Minibinder variants against a Mucor PLAT domain-containing protein

The target was a PLAT domain-containing protein from Mucor.

Target sequence: MPLNIPFQTYIQTMKSFWLYLLSTLVVSSQAFCIYNHTPDTAFFMRQMTMNTGGTYSSRFKNENFRPEEKDCCSYTNSDCNKSGGPGDIITIAFLGNYNGVDNDHWFTATLPAGGWLDLYGGGSTGEAVSVRGHEADGTLFSPEIQVDVKGILLT

Starting binder: MSDNINLRGFELLSESPSPDGSAVVFVLRDNRLGDPIPSTVRLRVSADDRALQRRIREQLAENAQ

Backbone model:
């Protein structure tokens, strides 16, 4: 540690920390991310086959995606995005679980491979889950959502 | 349950039968978040479930008030 290090060395060390911080931020922005902002719904979520080079077992998946959690996959990982670019559209399937009870339907939502989705509502709110999407640069993206046929409910 | 569908805050954009006639597809805009570019939902309902179709149309009509 720099306890006996001259002032000039401290400045160089601080520069290194800022460069690492910037590098970390850049790497973090090289992914799609899903955010669970619901008060009390967990999700089983799994990437579908659109624009993925991954197998069923290697594609992005989270079997217990809880409230307040974030989960991401790098678009440079071909298991999550085949092309390696942030602009490809990928699709995630979701099954909500409230108080240990699965919803009676799945829904899918699209997003750019470098963007993110925010999930709201569901569960105790009495409303269907809402989905907000963004591109990598923070521009609002309109997700395409599909709900399963026959007896499907928006909850 | 289909009897508990809640479409408050959704706007009907279009309604059409599926190509094979097995479903009615409601294309909805989700306005609940207030975004200028909200999400779009394709809600597919069995063509045989006329009661659910009627309830959906009634709710969406109320939303248009």

None of these binders was made or assayed, so all structures and binding effects are predictions.

The first variant carried M1A and V41A, and its predicted binding was diminished relative to the starting design. The binder's Met1 had only grazed target Asp104, while Val41, in the binder's third strand, had rested against target Ile145. The variant could not be placed reliably on the target. Shrinking valine probably removed useful hydrophobic surface, though the mutations were not tried separately.

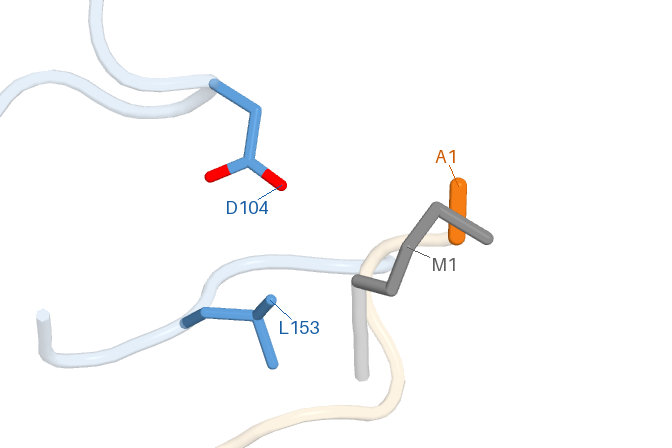
M1A overlaid on the earlier pose near target Asp104 and Leu153, with the old side chain gray, the new one orange and target residues blue. Throughout, dashed lines are the polar contacts of just the one model drawn; a bond that most other predictions lack is treated as absent in the text.

M1S with R32D seemed, in the model, to diminish affinity sharply. The binder's loop residue Arg32 had formed a salt bridge with target Glu127 and hydrogen bonds to Ser130 and the backbone of Ala128 and Val129. No dependable pose emerged. Aspartate would bring a negative charge toward Glu127, a likelier problem than losing the marginal Met1 contact.

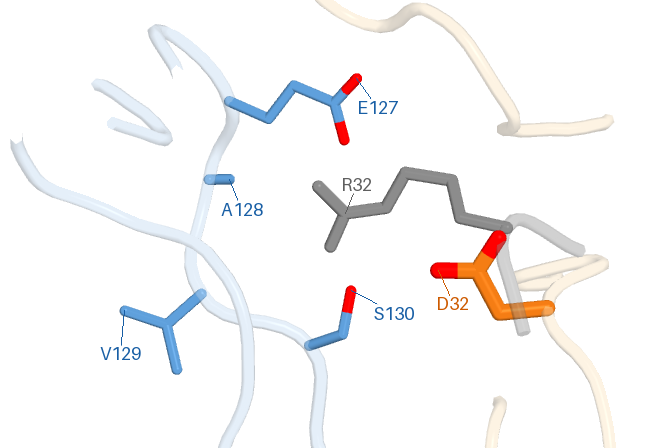
R32D overlaid on the earlier pose, with target Glu127, Ala128, Val129 and Ser130.

The complex bearing D30L, R42M and R44N was predicted to be much looser than with the incumbent, still the starting design. Asp30, in the binder's second strand, had brushed target Ser130. In its third strand, Arg42 had made backbone hydrogen bonds with target Ile145 and Val147, and Arg44 had lightly touched Gln146 through Val149. The variant's placement was uncertain. Methionine can make the same backbone bonds, so losing positive charge near target Glu144 and Asp148 may have mattered more.

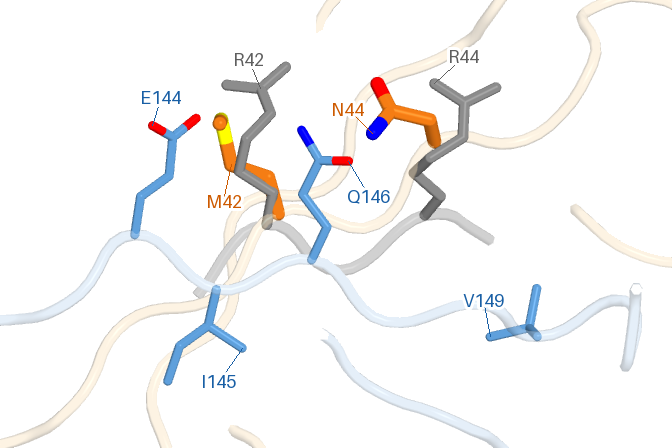
R42M and R44N beside target Glu144, Ile145, Gln146 and Val149.

The computed binding call for V41L and R42D was a large loss. Both mutations lay in the binder strand paired with target Ile145 and Val147, and the model no longer settled on a pose. Leucine may have fitted against Ile145 less well than valine, while aspartate, a poor strand former, could have been repelled by target Glu144.

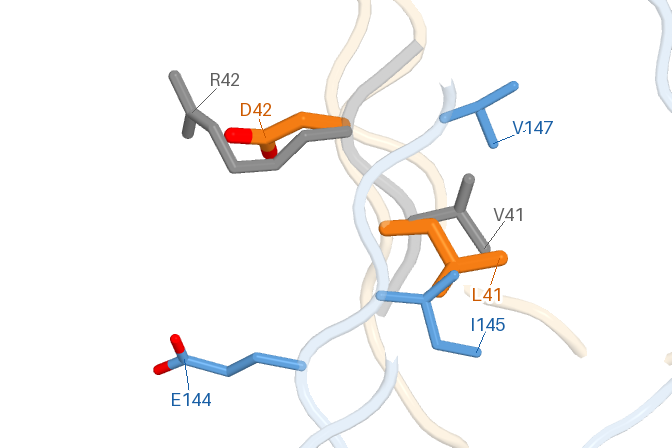
V41L and R42D overlaid on the earlier pose, with target Glu144, Ile145 and Val147.

Bearing R32H and R42K, the binder was predicted to bind with about unchanged strength. His32 lay against target Glu127 but lacked arginine's salt bridge and hydrogen bonds. Lys42 kept the backbone pairing and added a salt bridge to target Glu144. Elsewhere, binder Phe10 met target Ala128 and binder Asp30 hydrogen-bonded to Ser130, while binder Ile37 lost target Leu140 and binder Thr40 lost its backbone bond to Pro143. Gains and losses apparently balanced, and the incumbent stayed.

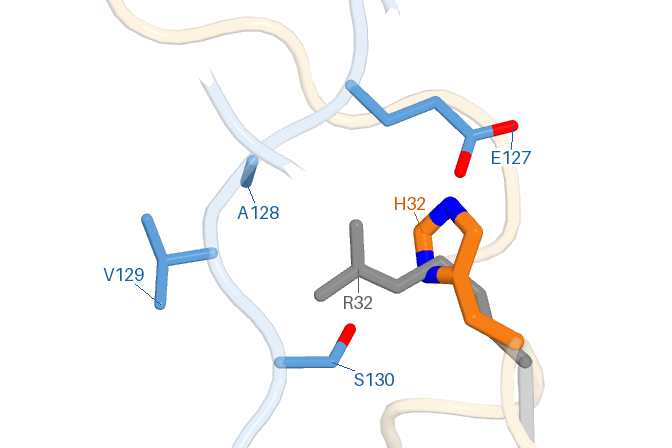
R32H beside target Glu127, Ala128, Val129 and Ser130.

The model suggested that R32W and L33Q left affinity far lower than before. Next to Arg32 in the binder's loop, Leu33 had nestled against target Tyr120, Ser130 and Arg132. No trustworthy complex was found. Tryptophan may have been too bulky for arginine's polar site, and glutamine too polar to replace leucine against a tyrosine ring and the aliphatic part of an arginine.

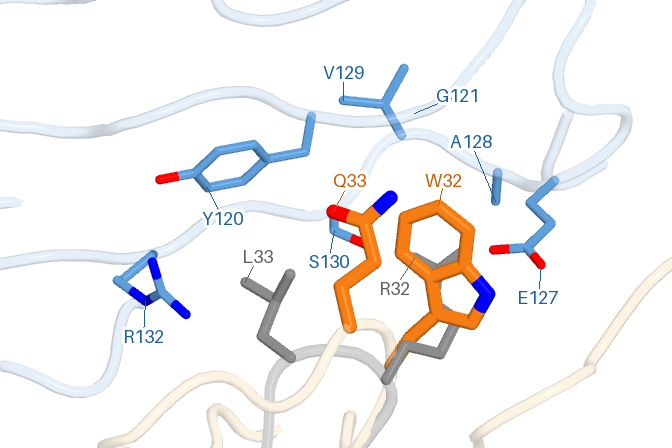
R32W and L33Q overlaid on the earlier pose, with target Tyr120, Glu127, Ser130 and Arg132.

With R32M and L43I, predicted target binding was diminished. Binder Arg32 had hydrogen-bonded to the target around Ser130, and Leu43, in the third strand, had leaned on target Val147. The binding mode became uncertain. Methionine approaches arginine's length but lacks its hydrogen-bond donors, and isoleucine branches closer to the backbone than leucine, so either could have spoiled the fit.

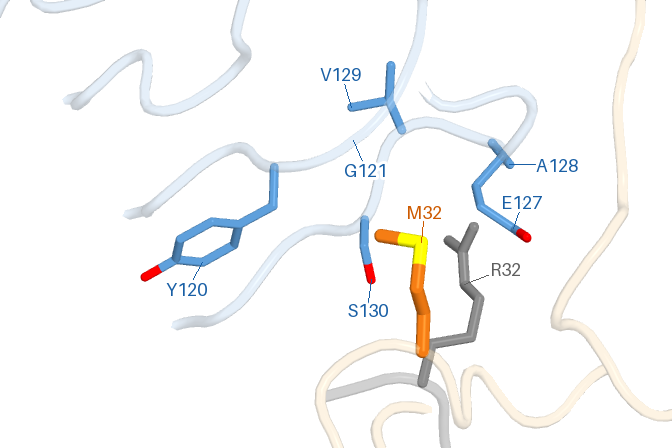
R32M beside target Tyr120 and Glu127 through Ser130.

L33A with R42W seemed to diminish affinity in the prediction, and no reliable pose was obtained. Alanine would be too short to fill the space binder Leu33 had occupied against target Tyr120 and Arg132. Tryptophan could in principle keep Arg42's backbone bonds to target Ile145 and Val147, but it put a large neutral ring near Glu144. Their shares of the loss were unresolved.

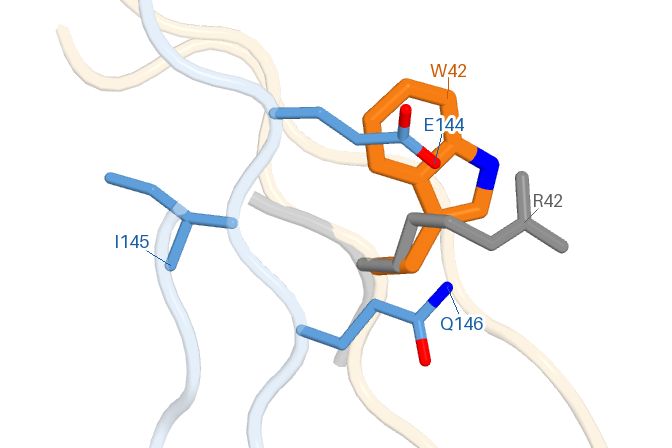
R42W beside target Glu144, Ile145 and Gln146.

The complex bearing I37N and T40I was modelled as tighter than with the incumbent. The binder's loop residue Ile37 had lain against target Leu140 and Ser142. Asn37 still touched Leu140, added a hydrogen bond to its backbone, and bonded through its own backbone to Ser142. Ile40, in the third strand, kept threonine's backbone pairing with target Pro143 and Ile145, and binder Ser39 gained contact with Ile145. An amide plausibly suited the exposed target backbone, and isoleucine favors strands, though neither was tested alone. This variant became the incumbent.

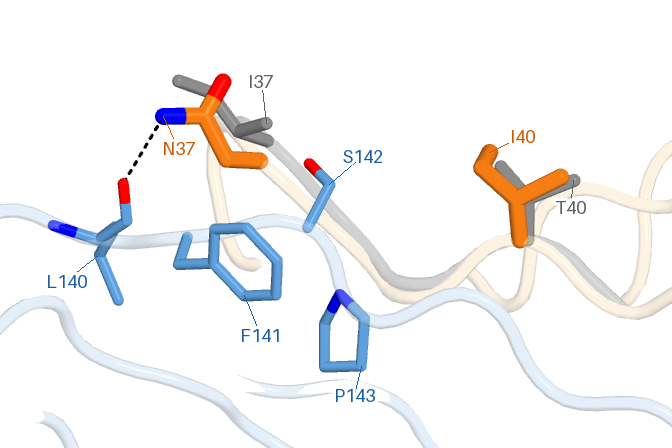
I37N and T40I beside target Leu140, Phe141, Ser142 and Pro143.

The predicted binding call for L43K and L52M was a heavy loss. Binder Leu43 had contacted target Val147, and Leu52, in the binder's helix, had contacted Val149. The variant had no well-defined position on the target. A charged lysine against valine was the likelier cause, since leucine to methionine is a mild change.

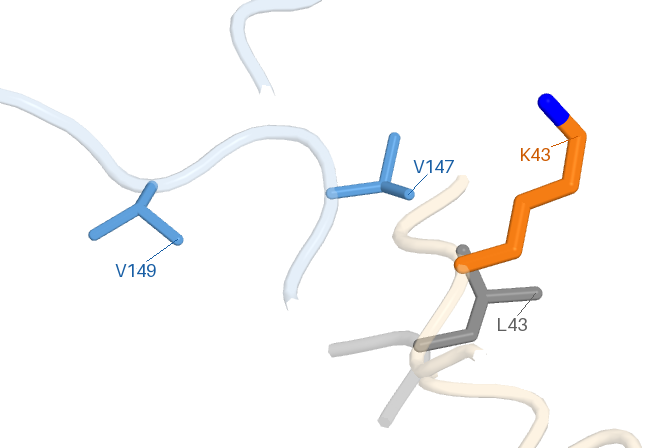
L43K beside target Val147 and Val149.

Bearing N37W, P38Q and V41Q, the binder was expected to bind much less strongly, and its pose was unresolved. Tryptophan removed the Asn37 amide that had suited target Leu140's backbone. Binder Pro38 had made a backbone hydrogen bond to target Ser142, and replacing its ring may have loosened the loop. Glutamine at 41 put a polar group where valine had met target Ile145. Any of these could have contributed.

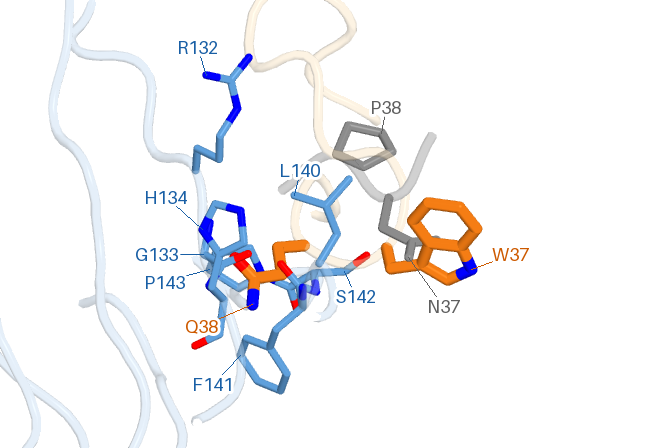
N37W and P38Q overlaid on the earlier pose, with target Arg132, His134 and Leu140 through Pro143.

The model suggested that M1K and L33W left affinity far below the incumbent's. Binder Met1 now rested on target His105, and Leu33 still sat against Tyr120, Ser130 and Arg132. The variant yielded no convincing pose. Together with the glutamine and alanine variants, this hinted that position 33 needed a medium-sized hydrophobic side chain, although M1K may have contributed.

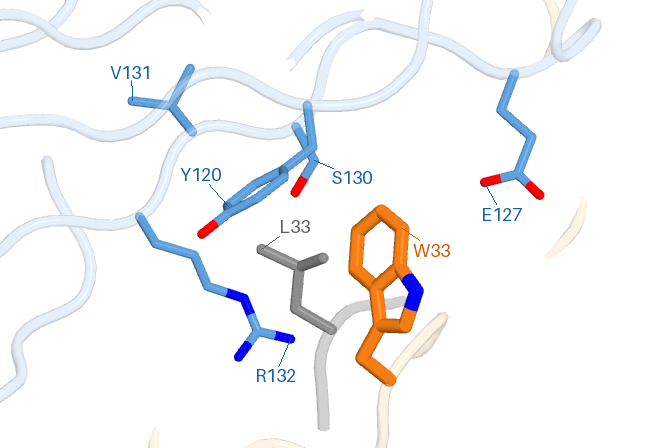
L33W beside target Tyr120, Glu127, Ser130, Val131 and Arg132.

With D35Y and L43I, computed target binding was greatly diminished, and no firm placement emerged. The binder's loop residue Asp35 had formed a salt bridge with target Arg132, which neutral tyrosine cannot replace. L43I again altered the side chain facing target Val147. Having appeared in two weaker variants, it remained a suspect alongside the missing charge.

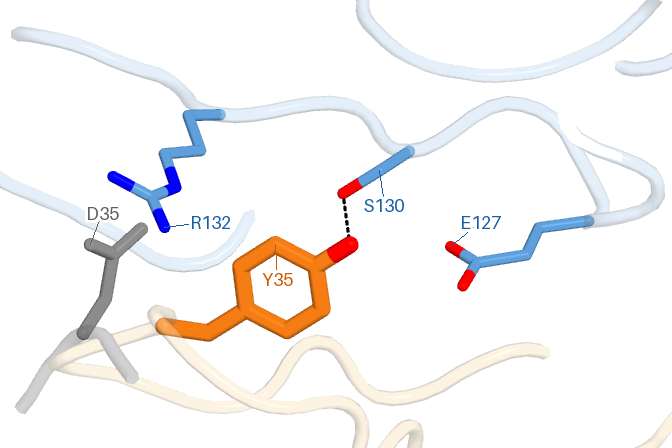
D35Y beside target Glu127, Ser130 and Arg132.

R32T with L52Q seemed to enhance predicted affinity. Thr32 kept the hydrogen bond to target Ser130 but gave up arginine's bonds to Glu127, Ala128 and Val129. Gln52 contacted target Val149, as leucine had. Near the binder's N terminus, Ile5 gained contact with target His105 and Ala128, and Asn6 paired with the Ala128 backbone. Binder Pro38 lost its bond to target Ser142, and binder Ser39 lost contact with Pro143 and Ile145. The smaller threonine may have let the N terminus approach, though the contacts did not clearly explain the net gain. Both mutations were carried forward.

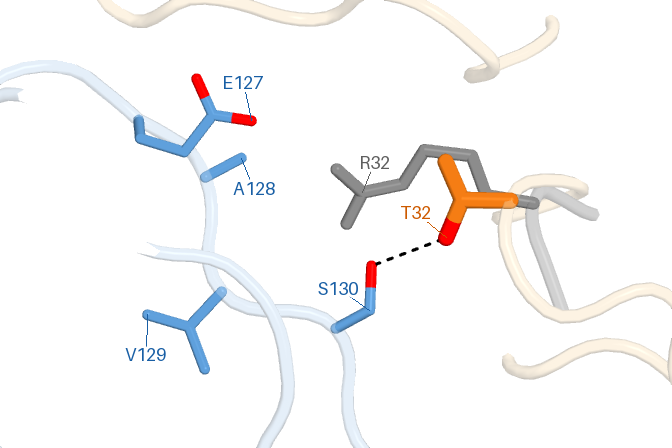
R32T beside target Glu127, Ala128, Val129 and Ser130.

The complex bearing L12F, T32R and E62R was predicted to be tighter than with the incumbent. Restored Arg32 kept the bond to target Ser130 and again reached the backbone of Ala128 and Val129, without the Glu127 salt bridge. Position 12 in the binder's first strand and position 62 in its helix had no lasting target contact before or after. Binder Ile40 regained pairing with target Ile145, while binder Asn6, Asp30 and Leu33 lost interactions with Ala128, Ser130 and Tyr120, respectively. Arginine's reach may have helped, but so might indirect effects of the other mutations. This became the incumbent.

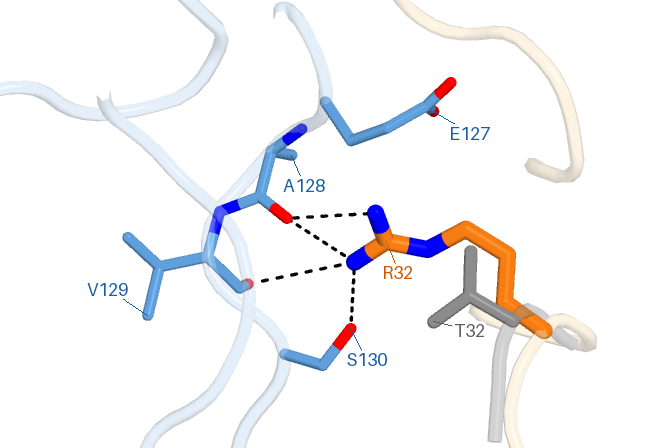
T32R beside target Glu127, Ala128, Val129 and Ser130.

The modelled binding call for R42K and L43G was a large loss. Binder Arg42 had paired with the target strand and touched Gln146, while Leu43 had covered target Val147 and Val149. The variant could not be positioned with confidence. R42K had been tolerated earlier, which pointed toward glycine, a residue that would remove the hydrophobic contact and make the strand more flexible.

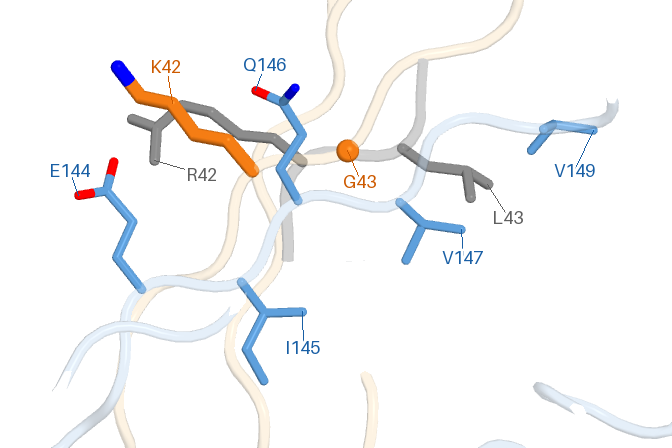
R42K and L43G overlaid on the earlier pose, with target Glu144 through Val147 and Val149.

Bearing L33K and S39L, the binder was predicted to bind far less strongly. Leu33 had contacted target Ser130 and Arg132, with a backbone bond to the latter, whereas Lys33 held no stable contact. In the same binder loop, Ser39 had skimmed target Val131, Pro143 and Ile145, and Leu39 skimmed only Ile145. The binder shifted, its Arg32, Pro36 and Asn37 losing interactions with target Ser130, Leu140 and Ser142, respectively. Repulsion between lysine and Arg132 was a plausible cause, though leucine's bulk may have added to it.

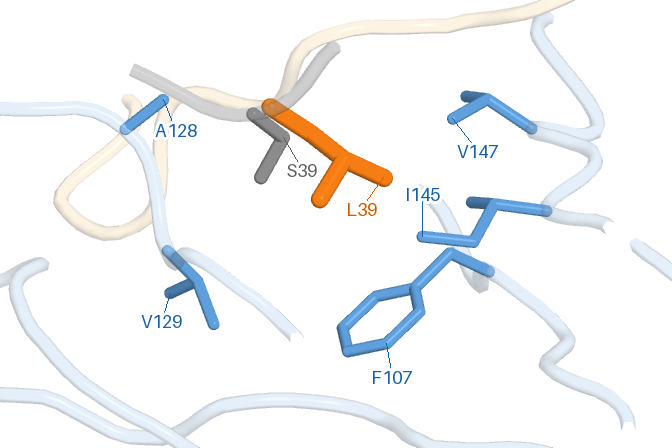
S39L with the old binder overlaid on the new pose, near target Phe107, Ala128, Val129, Ile145 and Val147.

The best design carried L12F, I37N, T40I, L52Q and E62R, with Arg32 back as it began. Its interface was modelled with confidence, and its predicted binding was far better than the starting design's.

Final binder: MSDNINLRGFEFLSESPSPDGSAVVFVLRDNRLGDPNPSIVRLRVSADDRAQQRRIREQLARNAQ

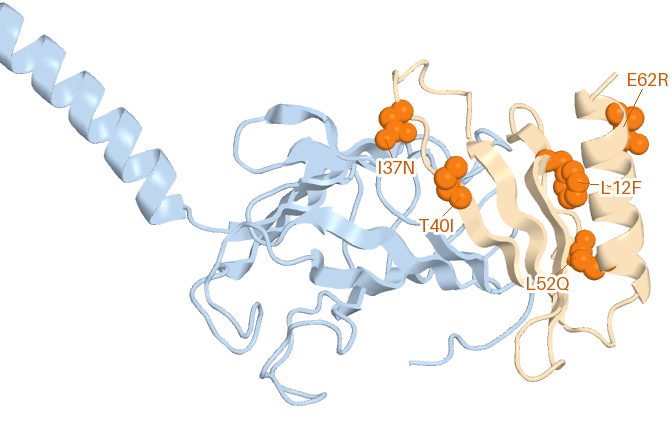
The final complex, with the target pale blue, the binder pale orange and side chains that differ from the start as orange spheres.

Overall, the predictions favored a binder strand at positions 40 to 44 paired with the target backbone from Ile145 to Val149. They favored valine at 41 against target Ile145, leucine at 43 against Val147 and Val149, and a positive side chain at 42 near Glu144. In the binder's loop they favored Leu33 and Asp35 against target Arg132, Pro36 on Leu140 and Asn37 beside Ser142. Position 32 accepted arginine, threonine or histidine, all polar and none acidic. At the edges, binder Asp3 formed a salt bridge with target Lys150 despite lying near Asp104, Asn6 bonded to the Gly126 backbone, Phe10 met Ala128 and Gln52 met Val149.

The predictions disfavored acidic or large hydrophobic residues at binder positions 32 and 42, loss of the charge at 35, and every replacement tried at 33, 41 and 43, even conservative ones. Because mutations always came in groups, these preferences remained inferences about individual positions.